Biochemist: A tryptophan on a helix marks the site on our target, an archaeal Mut7-C RNAse domain-containing protein. The binder is a nanobody, numbered sequentially along its chain.

Target: MKFLCDQMLGTLAKWMRIYGLDTFFAEGEIDDSKLIDICNKENRVMVTRDKNLISRAKRENIETIEIKTTDIDEQIMKVIKGIKIESKLILSRCILCNSLVEEVKKEKIKGKIPKKSYENNKEFWYCKKCDKIYWKGSHFENMIDKINQIKKSIEAS

Starting binder: QVQLVESGGGLVQAGGSLRLSCAASRYTLFTLALAWFRRAPGKEREFVAAIEWDGGGTYYADSVKGRFTISRDHAKNTVSLQMNSLRPEDTAVYYCAIQLPYGPVDDEENYEYWGQGTRVTVSA

This is the structural model for those sequences.
Amino acid sequence: MKFLCDQMLGTLAKWMRIYGLDTFFAEGEIDDSKLIDICNKENRVMVTRDKNLISRAKRENIETIEIKTTDIDEQIMKVIKGIKIESKLILSRCILCNSLVEEVKKEKIKGKIPKKSYENNKEFWYCKKCDKIYWKGSHFENMIDKINQIKKSIEAS
Amino acid sequence: QVQLVESGGGLVQAGGSLRLSCAASRYTLFTLALAWFRRAPGKEREFVAAIEWDGGGTYYADSVKGRFTISRDHAKNTVSLQMNSLRPEDTAVYYCAIQLPYGPVDDEENYEYWGQGTRVTVSA
Repeated sequence: MKFLCDQMLGTLAKWMRIYGLDTFFAEGEIDDSKLIDICNKENRVMVTRDKNLISRAKRENIETIEIKTTDIDEQIMKVIKGIKIESKLILSRCILCNSLVEEVKKEKIKGKIPKKSYENNKEFWYCKKCDKIYWKGSHFENMIDKINQIKKSIEAS
Repeated sequence: QVQLVESGGGLVQAGGSLRLSCAASRYTLFTLALAWFRRAPGKEREFVAAIEWDGGGTYYADSVKGRFTISRDHAKNTVSLQMNSLRPEDTAVYYCAIQLPYGPVDDEENYEYWGQGTRVTVSA
């Protein structure tokens, strides 16, 4: 399942990419007609706080998620409530450009990241487009635990 | 709303010390790291130090290693930066920030919430 976030939801888009969701982010001034066109052509779910854009998207038979809050925790919970998050896809995407990251050998990145991150991690991934290095450190397990806690909280309510 | 407030800035002579503090009104459920960045007059914002909130891992820019120490206090929801052996080139506005959960800790694009900054001036 693929998503599009409009320009008001940049932080949410970054989080959705962290969770492994293919998420287009509308950087800059992209008009609503272009956003709808992208959703139609790429089969993306429209994620926005703009009620007019929601209405237009629904008339075009585009699936929508309306965000009604500015609280990032509530926004994330709204998105993950209806989506199966696969643990193998968490941290698989560049948060800046949405590209899938590629595994890279540890020796190739020596001196290119903070020493403690290098010493404390064995596996590294690279975004070719952004020239950025990623790793799944201690926070990876915390991300999975937080997802499970949030899903349990949603089901309990 | 996440709000970050820095304090502890001021005027100090070279060789002196300052302790900066960053207080958060709340942390998001997903907060993993906090960092200090600084902006010297006429320059771009640059990384100073970061600390993982849960794991305690610390990271420092080469220019401050051995002189600066970042620490956290879970009970007070604060992060501190102890700055020793200060130099005139440490003069800057210092900003506290909260990181998204992964990626390069020294890249400001991976930080979403920012304080207003506290000014540090180191005189010769």

Structural biologist: Every structure and binding outcome we discuss is computed, not measured.

Biochemist: What about arginine in place of the binder's Leu29, in CDR1, and tyrosine in place of Glu112, in CDR3?

Structural biologist: Leu29's backbone hydrogen-bonds to the target's Asp73 and Lys146; Glu112 bonds to target Thr11 and forms a salt bridge with Lys14. Predicted affinity decreases, so the starting design stays. No reliable pose emerges to explain why.

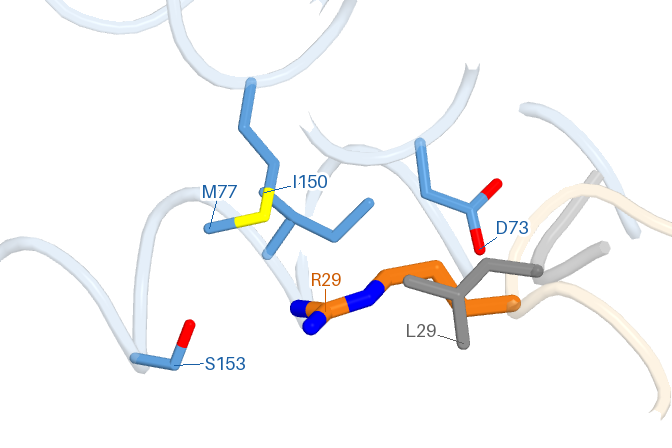
Arginine (orange) in place of Leu29 (gray), with target Asp73, Met77 and Ile150 (blue). Dashes in these pictures mark polar contacts in a single prediction; the description keeps to bonds found in a majority of the models.

Biochemist: And valine in place of Leu29, with proline in place of Leu32, also in CDR1?

Structural biologist: Leu29 rests against target Asp73, and Leu32 against His139. This mutant scores below the start. Its placement is too uncertain to blame either swap.

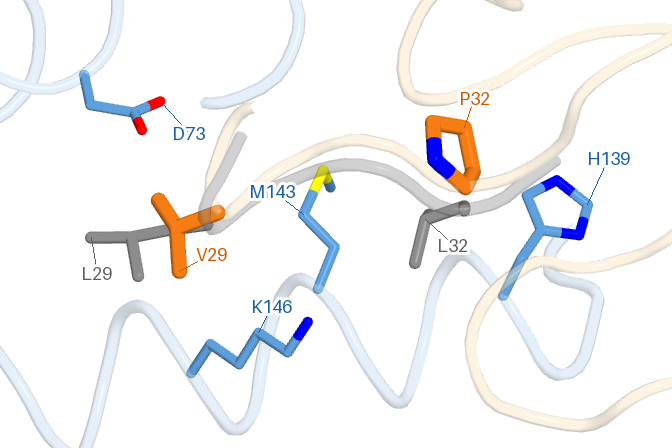
Valine and proline in place of Leu29 and Leu32, with target Asp73, His139, Met143 and Lys146.

Biochemist: Leucine in place of Pro101, in CDR3?

Structural biologist: The proline touches target Trp15, Ile18 and Met143, and its backbone bonds to His139. Predicted affinity increases greatly, making this the best design so far. Leucine lies against target Lys14, Trp15 and Ile18, while binder Phe30 trades Trp15 for Met77 and Ile80. A larger hydrophobic side chain and a freer backbone probably suit this helix better.

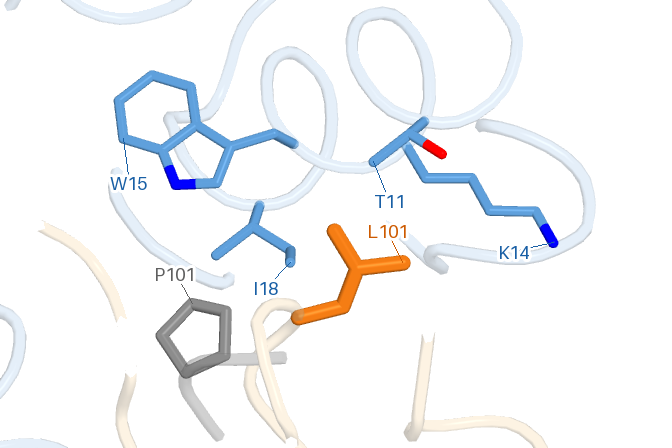
Leucine in place of Pro101, with the old binder overlaid on the new pose beside target Lys14, Trp15 and Ile18.

Biochemist: Next door, phenylalanine in place of Tyr102?

Structural biologist: The tyrosine sits among target Ile18, Leu91, His139, Phe140 and Met143, hydrogen-bonding to the backbone of Trp135 and Gly137. The mutant scores far below the best design so far. Phenylalanine keeps most of the packing but neither bond, which suggests the hydroxyl matters.

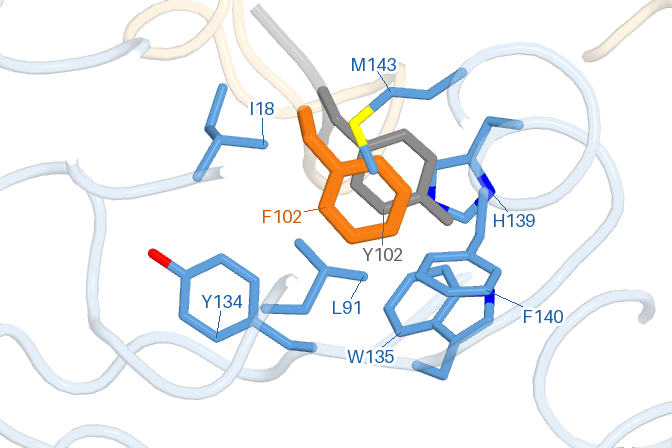
Phenylalanine in place of Tyr102, with target Leu91, Trp135, His139 and Phe140.

Biochemist: How about arginine in place of Tyr102, with aspartate in place of Glu52, in CDR2?

Structural biologist: Tyr102 fills that pocket, while Glu52 bonds to target Ser138 and touches His139. Predicted affinity decreases sharply. There is no dependable pose, though a charge may be unwelcome in so hydrophobic a pocket.

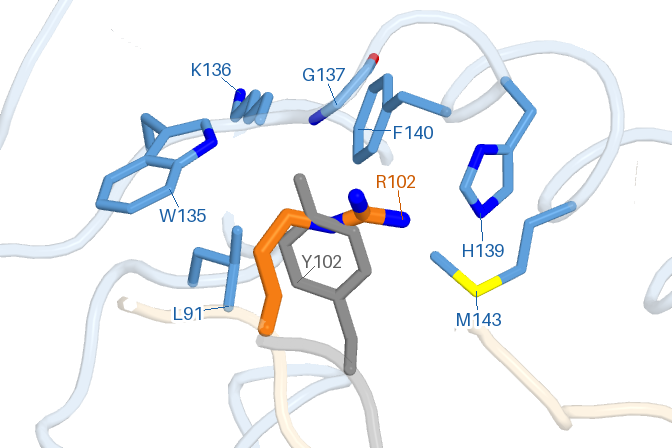
Arginine in place of Tyr102, with target Leu91, Trp135, Gly137 and Phe140.

Biochemist: Tryptophan in place of Thr58, in CDR2, and serine in place of Val105, in CDR3?

Structural biologist: Thr58's backbone bonds to target Lys116, and Val105 leans on His139. The pair scores far below the best design so far. Both new residues merely graze those partners, and binder Asp54 and Gln99 lose bonds to target Asn142 and His139. Either swap could be responsible.

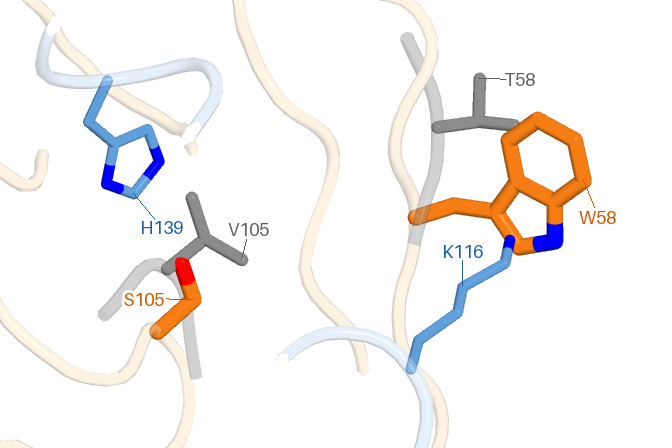
Serine in place of Val105 and tryptophan in place of Thr58, with target Lys116 and His139.

Biochemist: Within CDR3, phenylalanine in place of Leu101 and tyrosine in place of Asp107?

Structural biologist: Leu101 touches target Lys14, Trp15 and Ile18; Asp107 forms a salt bridge with Lys132. Predicted affinity increases, and both swaps carry forward. Phenylalanine additionally reaches target Thr11 and Ile95, while tyrosine lies against Lys132. Broader packing may outweigh the lost charge pair, but the two contributions cannot be separated.

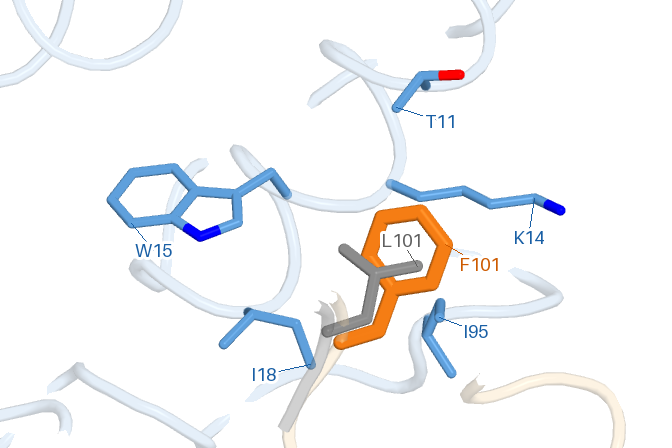
Phenylalanine in place of Leu101, with target Thr11, Lys14, Trp15, Ile18 and Ile95.

Biochemist: What happens with asparagine in place of both Phe30, in CDR1, and Tyr59, in CDR2?

Structural biologist: Phe30 nestles among target helix residues including Trp15, Ile76, Met77, Ile80 and Ile150; Tyr59 only brushes Ser138 and His139. There is a large decrease in predicted affinity. No trustworthy pose results, but taking a ring out of that greasy patch is a plausible cause.

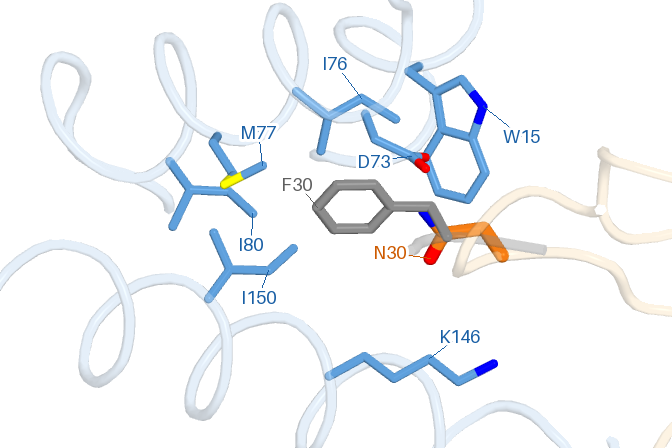
Asparagine in place of Phe30, with target Trp15, Ile76, Met77, Ile80 and Ile150.

Biochemist: With Phe101 now beside it, what about phenylalanine in place of Tyr102?

Structural biologist: The tyrosine still bonds to the target backbone at Trp135 and Gly137. Again the mutant scores far below the best design so far. The ring stays in the pocket without those bonds, pointing once more to the hydroxyl.

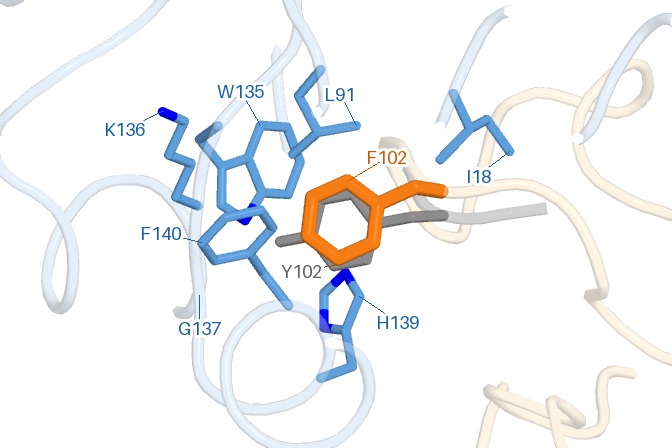
Phenylalanine in place of Tyr102, with target Ile18, Trp135, Gly137 and His139.

Biochemist: Glutamine in place of Tyr102, plus tryptophan in place of Asn110, further along CDR3?

Structural biologist: Tyr102 supplies both packing and backbone bonds, whereas Asn110 hardly reaches target Ile95. Predicted affinity decreases steeply. Glutamine bonds to the backbone of target Trp135 and Phe140 but misses Leu91 and Met143; tryptophan gains packing around Leu96 and Tyr134. The pocket probably needs a ring as well as a polar tip, though the second swap clouds that inference.

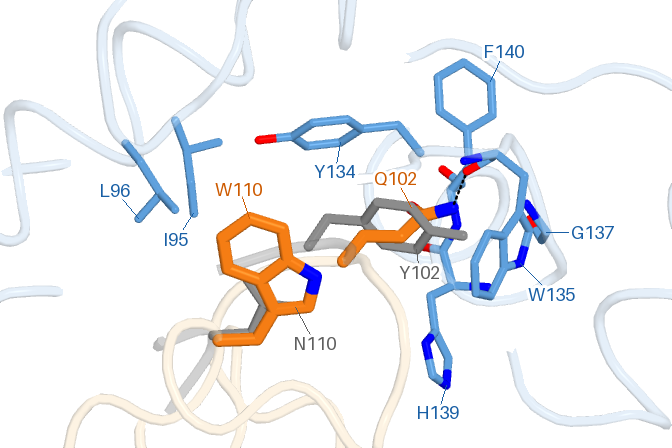
Glutamine in place of Tyr102 and tryptophan in place of Asn110, with target Leu96, Tyr134, Trp135 and Phe140.

Biochemist: Arginine in place of Glu109, in the same loop?

Structural biologist: The glutamate touches target Leu96 and forms a salt bridge with Lys132. This one scores below the best design so far. Arginine puts a positive charge near that lysine, likely turning attraction into repulsion.

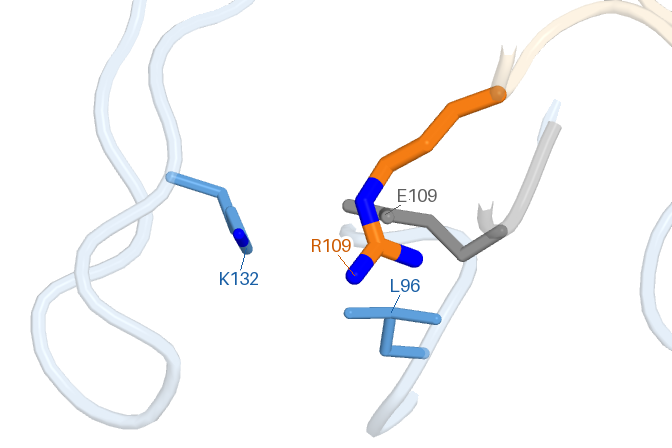
Arginine in place of Glu109, with target Leu96 and Lys132.

Biochemist: Isoleucine in place of Glu52?

Structural biologist: Glu52 bonds to target Ser138 and rests on His139. Predicted affinity is essentially unchanged, so glutamate stays. Isoleucine keeps only the His139 contact, suggesting the hydrogen bond adds little.

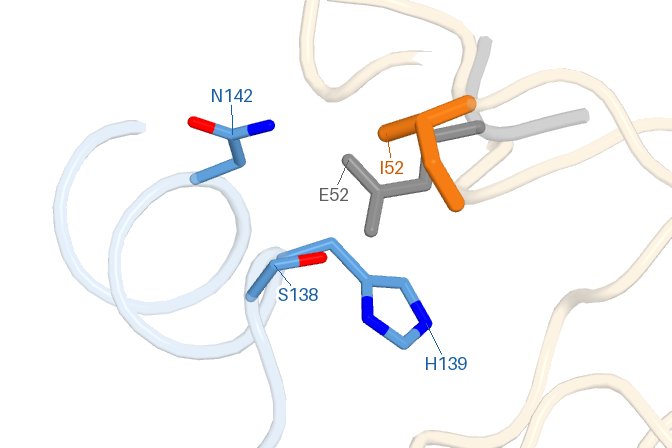
Isoleucine in place of Glu52, with target Ser138, His139 and Asn142.

Biochemist: And leucine in place of Thr58?

Structural biologist: Thr58 now only skims target Lys116. The mutant scores about level with the best design so far and is not kept. Leucine finds no lasting contact, so probably little is gained or lost.

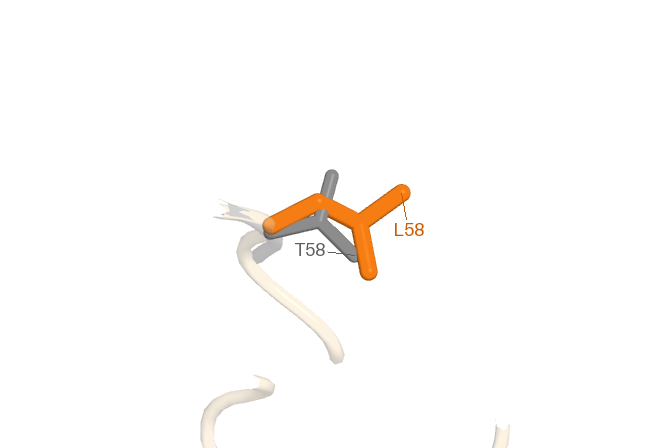
Leucine in place of Thr58, with no target residue close enough to draw.

Biochemist: Serine in place of Gly57, in CDR2, with phenylalanine in place of Asp106, in CDR3?

Structural biologist: Gly57 has no stable partner, and Asp106 just brushes target Pro114. This mutant scores above the best design so far and replaces it. Serine grazes target Ser138, while phenylalanine settles against Pro114 and Trp135. Covering those nonpolar rings seems the likelier reason, though neither swap appears alone.

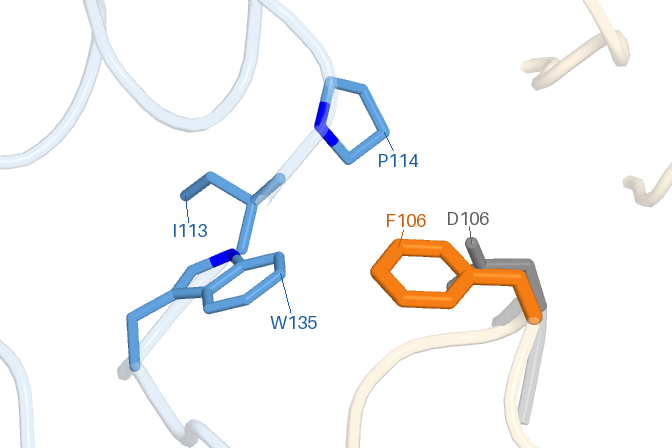
Phenylalanine in place of Asp106, with target Ile113, Pro114 and Trp135.

Biochemist: Arginine in place of Tyr59 and phenylalanine in place of Tyr107?

Structural biologist: Tyr59 scarcely meets target Ser138; Tyr107 lies on Lys132 and bonds to the backbone of Ile133. Predicted affinity decreases greatly. Phenylalanine shifts to target Trp135, and arginine only skims Ser117. The missing hydroxyl may matter, but so may the added charge.

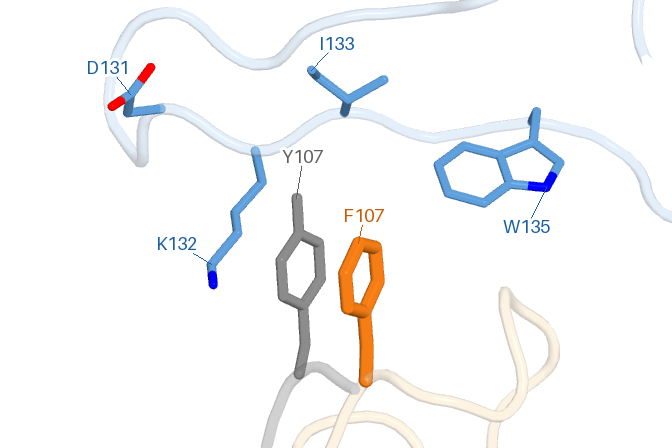
Phenylalanine in place of Tyr107, with target Lys132, Ile133 and Trp135.

Biochemist: Tryptophan in place of Pro104, in CDR3?

Structural biologist: The proline fits against target Tyr134 and Trp135. The mutant scores far below the best design so far. Tryptophan trades Tyr134 for Pro114, and binder Tyr102 loses its packing against Trp135. The compact, rigid proline may hold the loop in shape.

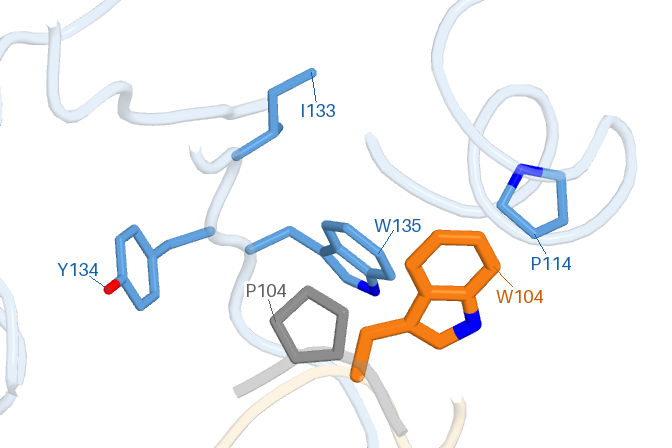
Tryptophan in place of Pro104, with target Pro114, Tyr134 and Trp135.

Biochemist: Which design comes out best overall?

Structural biologist: The one with serine in place of Gly57, phenylalanine in place of both Pro101 and Asp106, and tyrosine in place of Asp107. Its predicted affinity is far above the start's, and its interface is confidently modelled.

Final binder: QVQLVESGGGLVQAGGSLRLSCAASRYTLFTLALAWFRRAPGKEREFVAAIEWDGGSTYYADSVKGRFTISRDHAKNTVSLQMNSLRPEDTAVYYCAIQLFYGPVFYEENYEYWGQGTRVTVSA

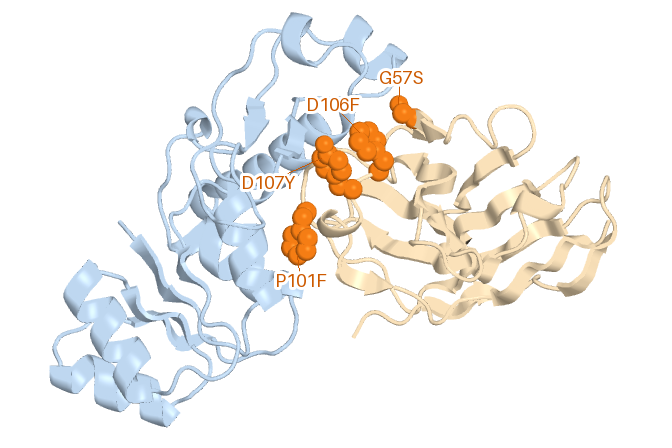
The final complex, with the target pale blue, the binder pale orange and the changed side chains as orange spheres.

Biochemist: So what does this target want from a binder?

Structural biologist: The predictions favor a CDR3 with a large hydrophobic residue at 101, against target Trp15, and tyrosine at 102, whose ring fills a pocket while its hydroxyl reaches the target backbone. They also favor proline at 104 and an acid at 109, near target Lys132. Paired swaps suggest, less firmly, phenylalanine at 30 and 106 for the nonpolar patches, and tyrosine at 107. Binder positions 52 and 58 each tolerate an aliphatic replacement. The predictions argue against removing either the ring or the hydroxyl at 102, adding bulk at 104, placing a positive charge at 109 and, probably, making position 30 small and polar.